# Shaping an antibody Fv against a PPPDE domain-containing protein

This site on a PPPDE domain-containing protein posed a mixed chemical problem. Leucines and aromatic rings lay among charged side chains and backbone groups, so a binder had to cover nonpolar surface while offering partners to the polar atoms it took away from water.

Target sequence: MTSEKVTLYLYDLSRGLAKIYSQQLTGQQFEGIWHTAIVVYGTEYYYASGIQTAIPGQTHHGQPYKTFDMGETFIPKDVFLEFLQDISPRYTEKTYDLFEHNCNNFSNEVSQFLTGKNIPEFITNLPREALNT

Starting Fv: VH: EVQLVESGGGLVQPGGSLRLSCAASGFNSSKFNPSWVRQAPGKGLEWVSVITITGKTNYADSVKGRFTISRHNSKNTLYLQMNSLRAEDTAVYYCARHKLWIKVWGQGTTVTVSS VL: DIVMTQSPSFLSASVGDRVTITCRASQGFYDFNIAWYQQKPGKAPKLLIYALNRLKSGVPSRFSGSGSGTEFTLTISSLQPEDFATYYCQQLDFGLVYTFGQGTKLEIK

Predicted complex (target, then binder):
């Protein structure tokens, strides 16, 4: 039985500027504006304008700020691709929402499917009051 | 009721100076990053300057060294000191309130730079 | 600095049409920092959409925003006579620079 490593890539959409400027711009200090992707089967999977794929680390988001080891999966790639197809109606361009249904919700659902683990909680604790003013 | 009201616009000769004011009411402006945005006749919107909650300022390249943004928190008022005015500074100047996105605009005040 | 380019610059359409306005950023590092504004002649701009696709309170549901990477769209699903205006996109740069697209003037046929 073959296992695949599951890695979470974390990107800062503010490119480090939220850490420097968030307090003065919003009145609330936060460390970044987080985007995540799941890397498995040699491919980076993420949600933006629908479900997207890329060569790992080669998206327009640049280099990951940090990576997390999510463990291993014994789920074959073809079963995973069927799962993505089944959830894709919930992860469309139209359904994207920064606060309620974003790339990190997708990454968490994929991580749960592949490994049974949630992504780190700080990634989903978006500073709503500061960003939704 | 949240309002921004600009004043201080007028006709001025090239090389002259004007000071614009923006009076804020219905909220505490010290908790926001007010900006000036201008619009030349028949043209699009151009951001001019911002002052942050902590007092850090920034300017569009076209006005650096000539314009100075400032605020008086106890008067709830934003200012734009405009020096060395040029014909291309002719525009309606809007005061804008935001943390990240501009949700409140003033009505604008007109500056005309003409000989 | 990031340059925001709107297309088309002018758009003529009929009441009831579906209208799409595109905004392209010169760099591809922004996914959510897009706002859209409506401006009628002689009036200040009004915020329509912020944070990519969130409608400001009071904005009709026929307006929607979408996009990712460098390409973003404003859609009006069924054009109404009161939608006659100029539309601007804006991207917030956390480095204290706030760039607008050049605008799209929407005219009714």
């Amino acid at each position: 039985m073959t296992s695949e490593k599951v890695t979470l890539y974390l990107y800062d959409l503010s490119r480090g500027l939220a850490k420097i400027y968030s307090q003065q711009l919003t009145g609330q200090q936060f460390e970044g504006i987080w985007h995540t992707a799941i890397v498995v089967y040699g491919t980076e999977y993420y949600y933006a304008s629908g479900i997207q794929t890329a060569i790992p680390g080669q998206t327009h988001h640049g280099q990951p700020y940090k990576t997390f080891d999510m463990g291993e999966t014994f789920i074959p790639k073809d079963v995973f691709l069927e799962f993505l197809q089944d959830i894709s109606p919930r992860y469309t361009e139209k359904t994207y929402d920064l606060f309620e249904h974003n790339c990190n919700n997708f990454s968490n659902e994929v991580s749960q499917f592949l490994t049974g683990k949630n992504i780190p909680e700080f990634i989903t604790n978006l500073p709503r009051e500061a960003l939704n003013t | 009721e949240v309002q921004l009201v600009e004043s201080g616009g007028g006709l001025v000769q090239p090389g002259g100076s004007l000071r614009l004011s923006c009076a804020a009411s219905g909220f505490n402006s010290s908790k926001f990053n007010p900006s000036w945005v201008r619009q030349a006749p028949g043209k699009g919107l151009e951001w001019v300057s911002v002052i942050t909650i902590t007092g850090k300022t920034n300017y569009a390249d076209s006005v650096k060294g000539r314009f100075t943004i400032s605020r008086h928190n106890s008067k709830n008022t934003l200012y734009l000191q405009m020096n060395s005015l040029r014909a291309e500074d002719t525009a309606v100047y809007y005061c804008a309130r935001h943390k990240l996105w501009i949700k409140v605009w003033g009505q604008g005040t007109t500056v005309t730079v003409s000989s | 600095d990031i340059v925001m380019t709107q297309s088309p610059s002018f758009l003529s359409a009929s009441v009831g049409d579906r209208v799409t306005i595109t905004c392209r950023a010169s760099q591809g590092f922004y996914d959510f920092n897009i706002a859209w504004y409506q401006q009628k002649p002689g009036k200040a701009p009004k915020l329509l959409i912020y944070a990519l696709n969130r409608l400001k309170s009071g904005v009709p549901s026929r307006f929607s925003g979408s996009g990712s990477g460098t390409e973003f769209t404003l859609t009006i699903s069924s054009l109404q006579p009161e939608d006659f205006a100029t539309y601007y996109c804006q991207q917030l740069d956390f480095g204290l620079v706030y760039t607008f697209g050049q605008g799209t003037k929407l005219e009714i046929k």

The prefixes H: and L: mark the binder's heavy and light chains, each numbered sequentially, and unprefixed residues belong to the target. Each mutant was built from, and compared with, the best design so far, called the template. All structures and effects were model predictions, untested by experiment.

## 1. L:Y30D + L:R54Y

This pair was predicted to diminish binding and was dropped. L:Tyr30 in CDR-L1 had hydrogen-bonded to target Arg15, while L:Arg54 in CDR-L2 had formed a salt bridge with Asp97 and rested against Phe99. The mutant could not be placed reliably, and either change might have been responsible.

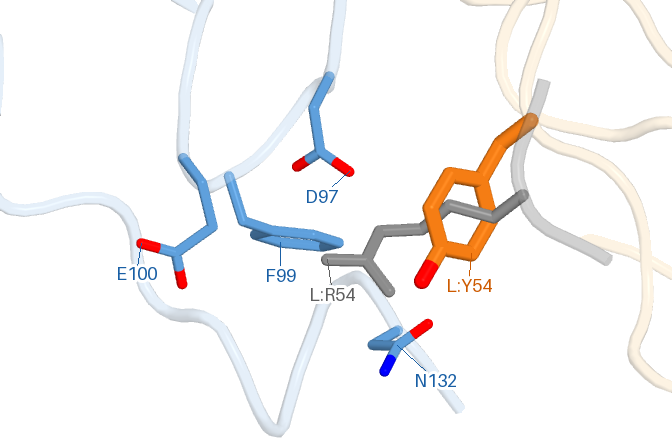
L:R54Y is shown with target Asp97, Phe99, Glu100 and Asn132, with the old side chain gray, the new one orange and target residues blue. Each close-up shows one of several predicted models, with close polar atoms joined by dashes; the description keeps to bonds found in a majority of the models.

## 2. H:N33L

Leucine at this CDR-H1 position diminished predicted binding, so the template stayed. H:Asn33 had contacted target Leu25 and hydrogen-bonded to its backbone. No dependable pose emerged, but a leucine side chain cannot make that bond, which may explain the loss.

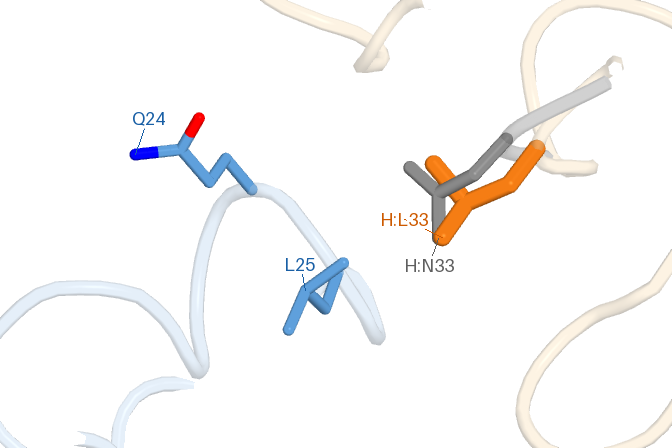
H:N33L is overlaid on the earlier design's pose beside target Gln24 and Leu25.

## 3. H:N28T + H:K56T + L:L92W

Together these changes were predicted to boost binding, and all entered the template. In CDR-H2, H:Lys56 had leaned against target Tyr21 and Gln24, whereas the shorter threonine hydrogen-bonded to Gln24. Neither H:28 in CDR-H1 nor L:92 in CDR-L3 held a stable target contact before or after. Elsewhere, H:Trp101 reached Thr133 and L:Phe32 left Leu13. The new hydrogen bond plausibly helped, though no change was tested alone.

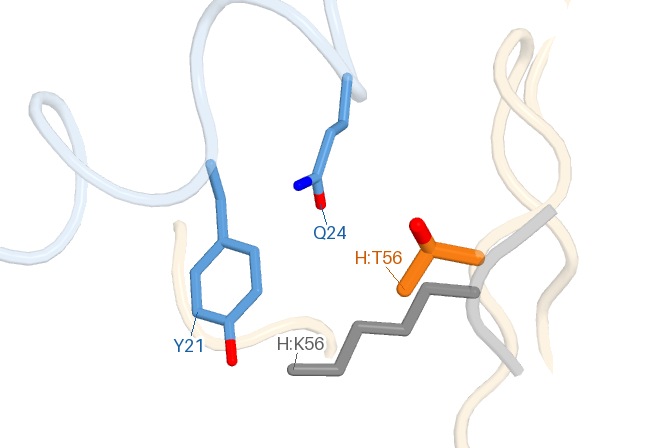
H:K56T is shown beside target Tyr21 and Gln24.

## 4. H:N33R

Predicted binding diminished sharply with arginine, which was rejected. Its placement was uncertain, but its long, charged side chain probably could not reproduce asparagine's bond to the target Leu25 backbone. Together with the leucine result, this suggested a need for a short polar residue.

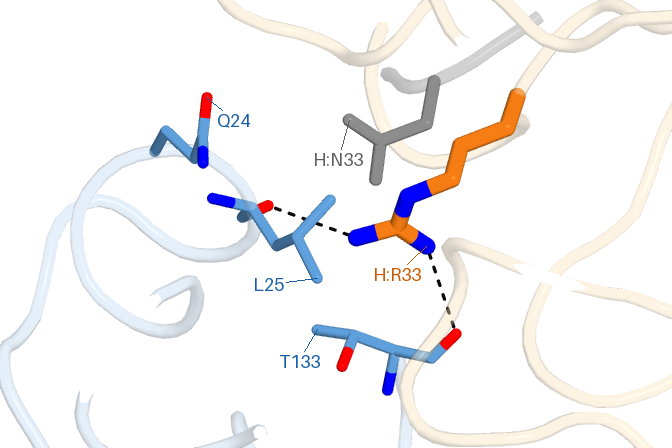
H:N33R appears with target Gln24, Leu25 and Thr133.

## 5. L:G28K

This CDR-L1 change was predicted to diminish binding greatly and was discarded. L:Gly28 had only grazed target Arg15, and the mutant had no reliable pose, so contacts did not explain the loss. The loop may have needed glycine's small size or backbone freedom.

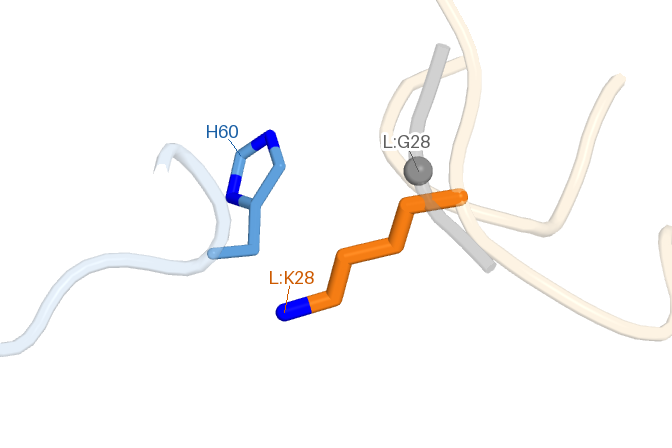
L:G28K is drawn with target His60.

## 6. L:Y30R + L:R54E + L:Y98E

The combination severely diminished modelled binding, leaving the template unchanged. In that template, L:Tyr30 lay against target Leu13 and Ile33, L:Arg54 paired with Asp97, and L:Tyr98 in CDR-L3 brushed Leu25. Putting charges near nonpolar surface and an acid opposite Asp97 could both have been costly, but the mutant's geometry was unresolved.

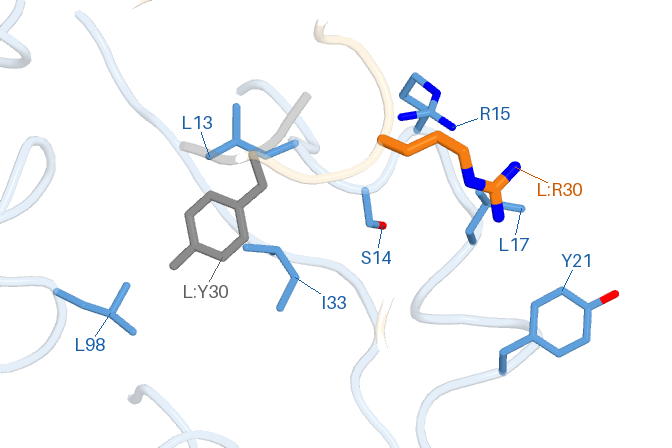
L:Y30R is overlaid on the earlier design's pose with target Leu13, Ser14, Arg15, Leu17, Tyr21, Ile33 and Leu98.

## 7. H:L100M

Methionine in CDR-H3 was predicted to boost binding and was kept. Like leucine, it contacted target Leu131. The gains appeared elsewhere: L:Phe32 regained Leu13, L:Ala51 met Leu98, and L:Phe94 reached Leu131. A flexible, unbranched side chain may have let the light chain settle closer.

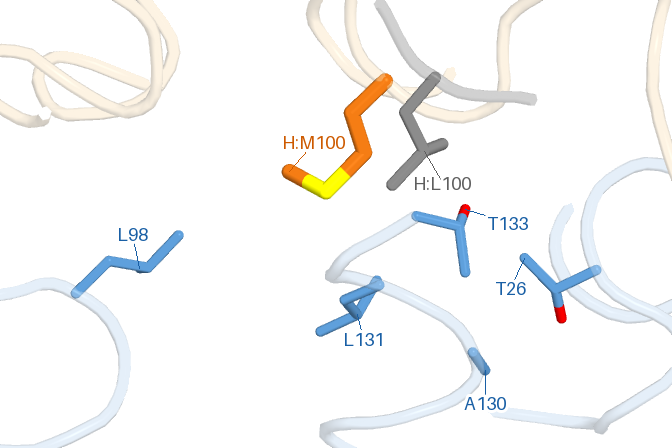
H:L100M is shown with target Thr26, Leu98, Ala130, Leu131 and Thr133.

## 8. L:L96I

This CDR-L3 change diminished predicted binding, and the template retained leucine. L:Leu96 had touched target Tyr21 and Leu25, while isoleucine reached only Leu25. L:Phe94 also lost Leu131, although H:Trp101 gained a hydrogen bond to that residue's backbone. Moving the side-chain branch apparently loosened packing in this template.

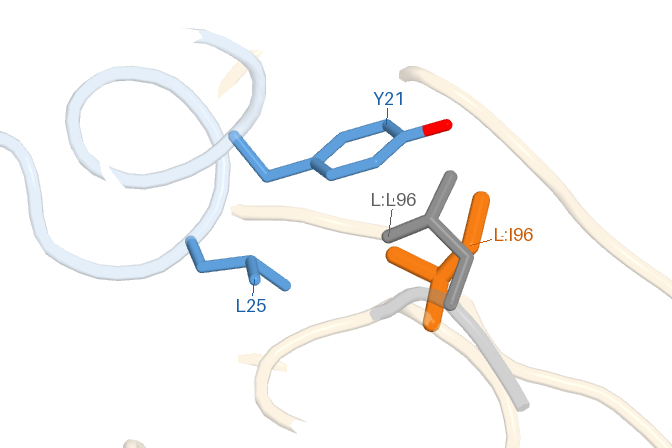
L:L96I appears beside target Tyr21 and Leu25.

## 9. L:F94Y

Adding a hydroxyl here was predicted to diminish binding steeply, so phenylalanine stayed. In CDR-L3, L:Phe94 had nestled among target Ser14, Leu17, Ala18, Ser22, Leu25, Phe30, Ile33 and Leu131. The mutant gave no trustworthy structure, but this largely nonpolar pocket probably lacked room or a partner for the hydroxyl.

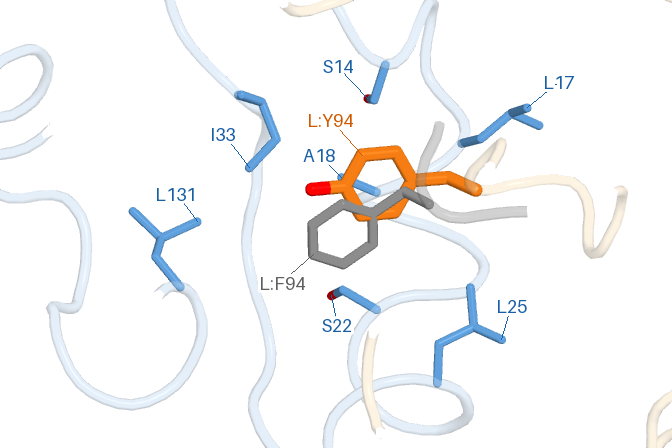
L:F94Y is drawn with target Ser14, Leu17, Ala18, Ser22, Leu25, Ile33 and Leu131.

## 10. H:W101A + L:L96I

Computed binding was greatly diminished, and neither change was adopted. H:Trp101 in CDR-H3 had skimmed target Leu131, Asn132 and Thr133, while L:Leu96 had met Tyr21 and Leu25. The new contacts could not be established. Tryptophan's bulk may have supported the surrounding loops, though its removal was not tested alone.

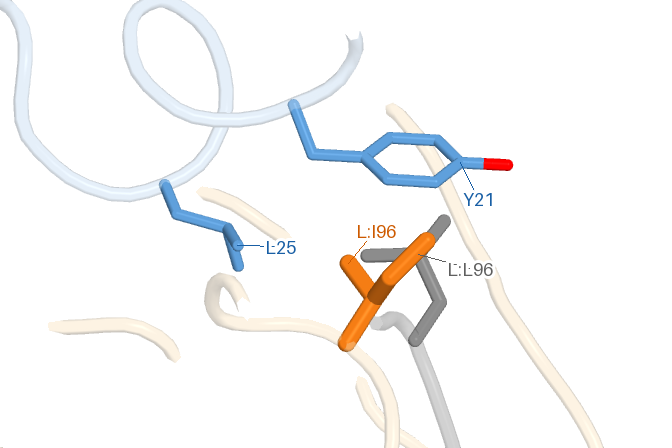
L:L96I is overlaid on the earlier design's pose beside target Tyr21 and Leu25.

## 11. H:K103G + L:G95S

This mutant was predicted to boost binding and became the template. In CDR-H3, glycine gave up lysine's contact with target Thr133, including a backbone hydrogen bond. In CDR-L3, L:Gly95 had lightly touched Leu17, Tyr21 and Leu25, whereas serine brushed only Leu17. Some other packing was lost, but H:Trp101 bonded to the Leu131 backbone and L:Phe94 reached Tyr21. The benefit therefore seemed indirect, perhaps arising from loop rearrangement.

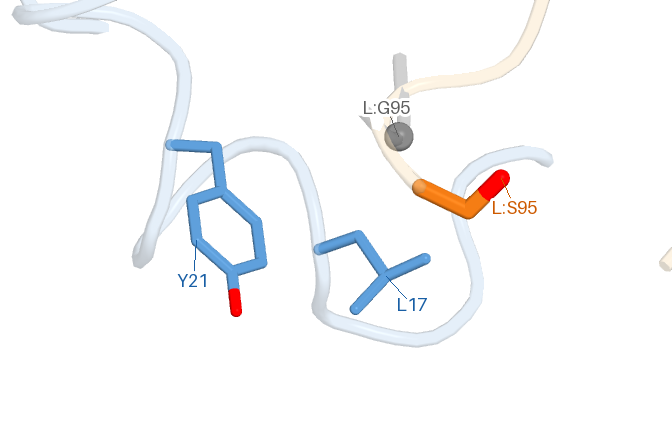
L:G95S is shown with target Leu17 and Tyr21.

## 12. L:R54I

Isoleucine markedly diminished predicted binding and was set aside. It kept arginine's contact with target Phe99 and added Leu98, but lost the Asp97 salt bridge. L:Asp31 also lost its hydrogen bond to His61. Extra nonpolar contact apparently could not replace the charge pair, consistent with the earlier mutants that removed L:Arg54.

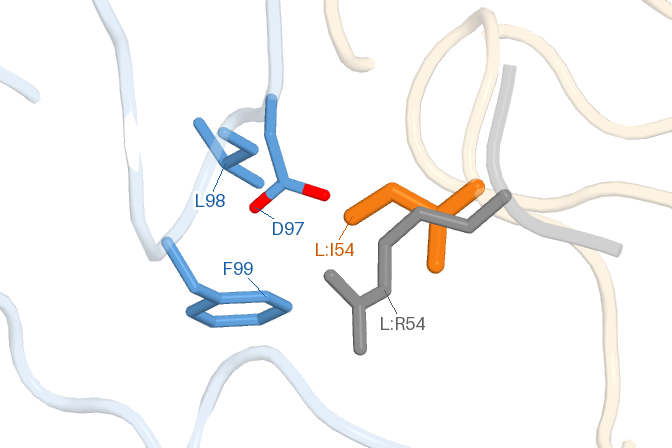
L:R54I appears with target Asp97, Leu98 and Phe99.

## 13. H:M100L + L:F29V

These changes were predicted to diminish binding substantially and were not kept. H:Leu100 pressed against target Leu25, Thr26 and Leu131, whereas methionine had by now only grazed Thr26, Ala130 and Leu131. In CDR-L1, valine retained little of phenylalanine's contact with Arg15. H:Ile53 and H:Trp101 lost their bonds to the Gln24 and Leu131 backbones, respectively. Those losses may have outweighed the added packing, though each change's share was unclear.

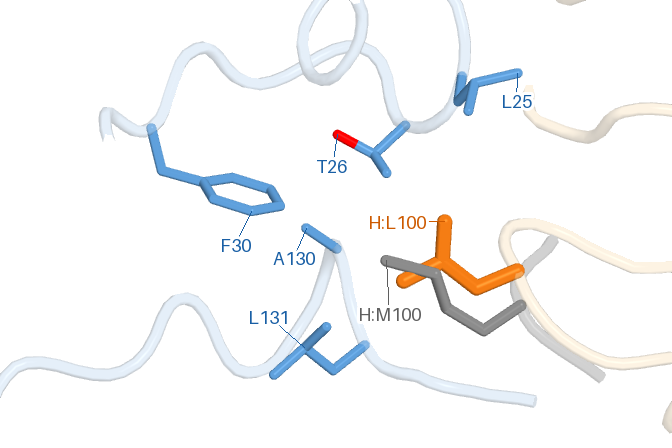
H:M100L is drawn with target Leu25, Thr26, Phe30, Ala130 and Leu131.

## 14. L:F32L

Modelled binding diminished sharply with this CDR-L1 change, so the template stood. L:Phe32 had spanned target Leu13, Ile33 and Leu98. Leucine kept Leu98 and met Tyr96 but left the other two, and hydrogen bonds to His61 and the Leu131 backbone disappeared elsewhere. The larger ring seemed necessary to bridge this patch.

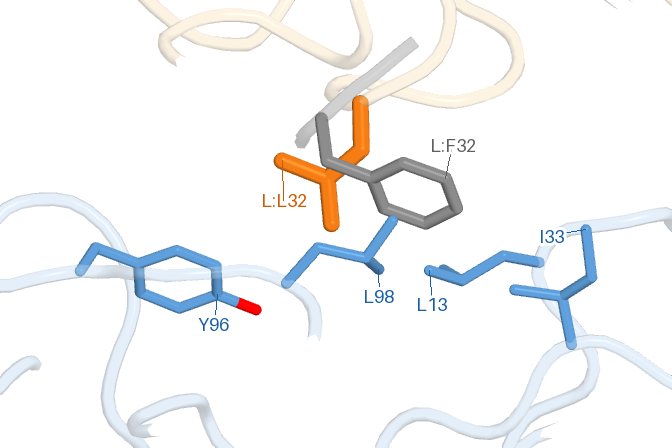
L:F32L is shown with target Leu13, Ile33, Tyr96 and Leu98.

## 15. L:L96I

On this template, isoleucine was predicted to boost binding and was retained. L:Leu96 now contacted only target Leu25, while isoleucine reached Tyr21 as well, reversing the pattern of mutant 8. The templates differed by H:K103G + L:G95S, so the neighbouring serine, the heavy-chain glycine or both may have repositioned the loop. In each comparison, the residue touching both Tyr21 and Leu25 was favored.

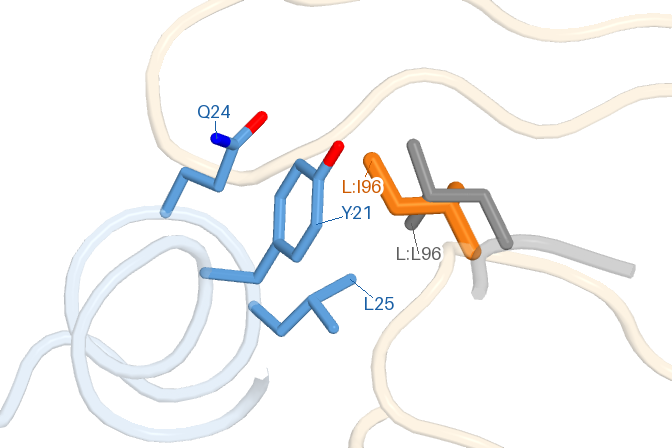
L:L96I appears with target Tyr21, Gln24 and Leu25.

## The resulting design

Mutant 15 was the best design overall, with a confidently modelled interface and predicted binding far above that of the start. It carried H:N28T + H:K56T + H:L100M + H:K103G + L:L92W + L:G95S + L:L96I.

Final Fv: VH: EVQLVESGGGLVQPGGSLRLSCAASGFTSSKFNPSWVRQAPGKGLEWVSVITITGTTNYADSVKGRFTISRHNSKNTLYLQMNSLRAEDTAVYYCARHKMWIGVWGQGTTVTVSS VL: DIVMTQSPSFLSASVGDRVTITCRASQGFYDFNIAWYQQKPGKAPKLLIYALNRLKSGVPSRFSGSGSGTEFTLTISSLQPEDFATYYCQQWDFSIVYTFGQGTKLEIK

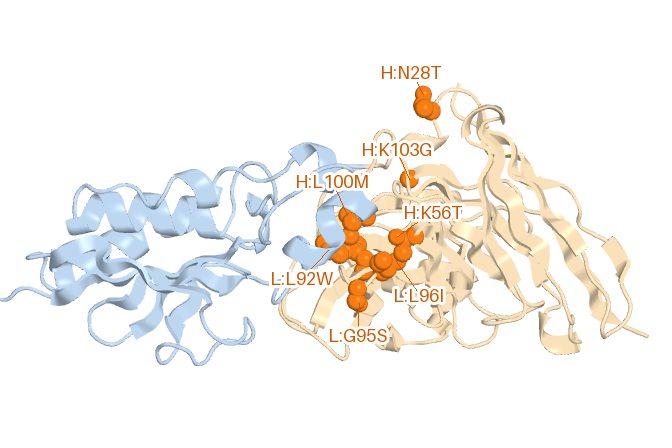
The whole final complex is shown with the target pale blue, the binder pale orange and side chains that differ from the start as orange spheres.

## What the target wanted from a binder

The predictions favored a nonpolar core, with phenylalanine at L:94 in the pocket around target Leu17, Leu25 and Ile33, and another at L:32 bridging Ile33 and Leu98. Beside it, they preferred flexible methionine at H:100 and an aliphatic residue at L:96 that reached both Tyr21 and Leu25.

The favored polar anchors were H:Asn33 at the Leu25 backbone and L:Arg54 opposite Asp97. The final model also paired H:Thr56 with Gln24, H:Trp101 with the Leu131 backbone, L:Asp31 with His60 and His61, and L:Asp93 with Arg15, although none of these was tested in isolation.

The predictions argued against a hydroxyl at L:94, a smaller side chain at L:32, lysine in place of L:Gly28, and trading either anchor for nonpolar contact. Close substitutions such as leucine to isoleucine were worth revisiting once the surrounding loops had changed.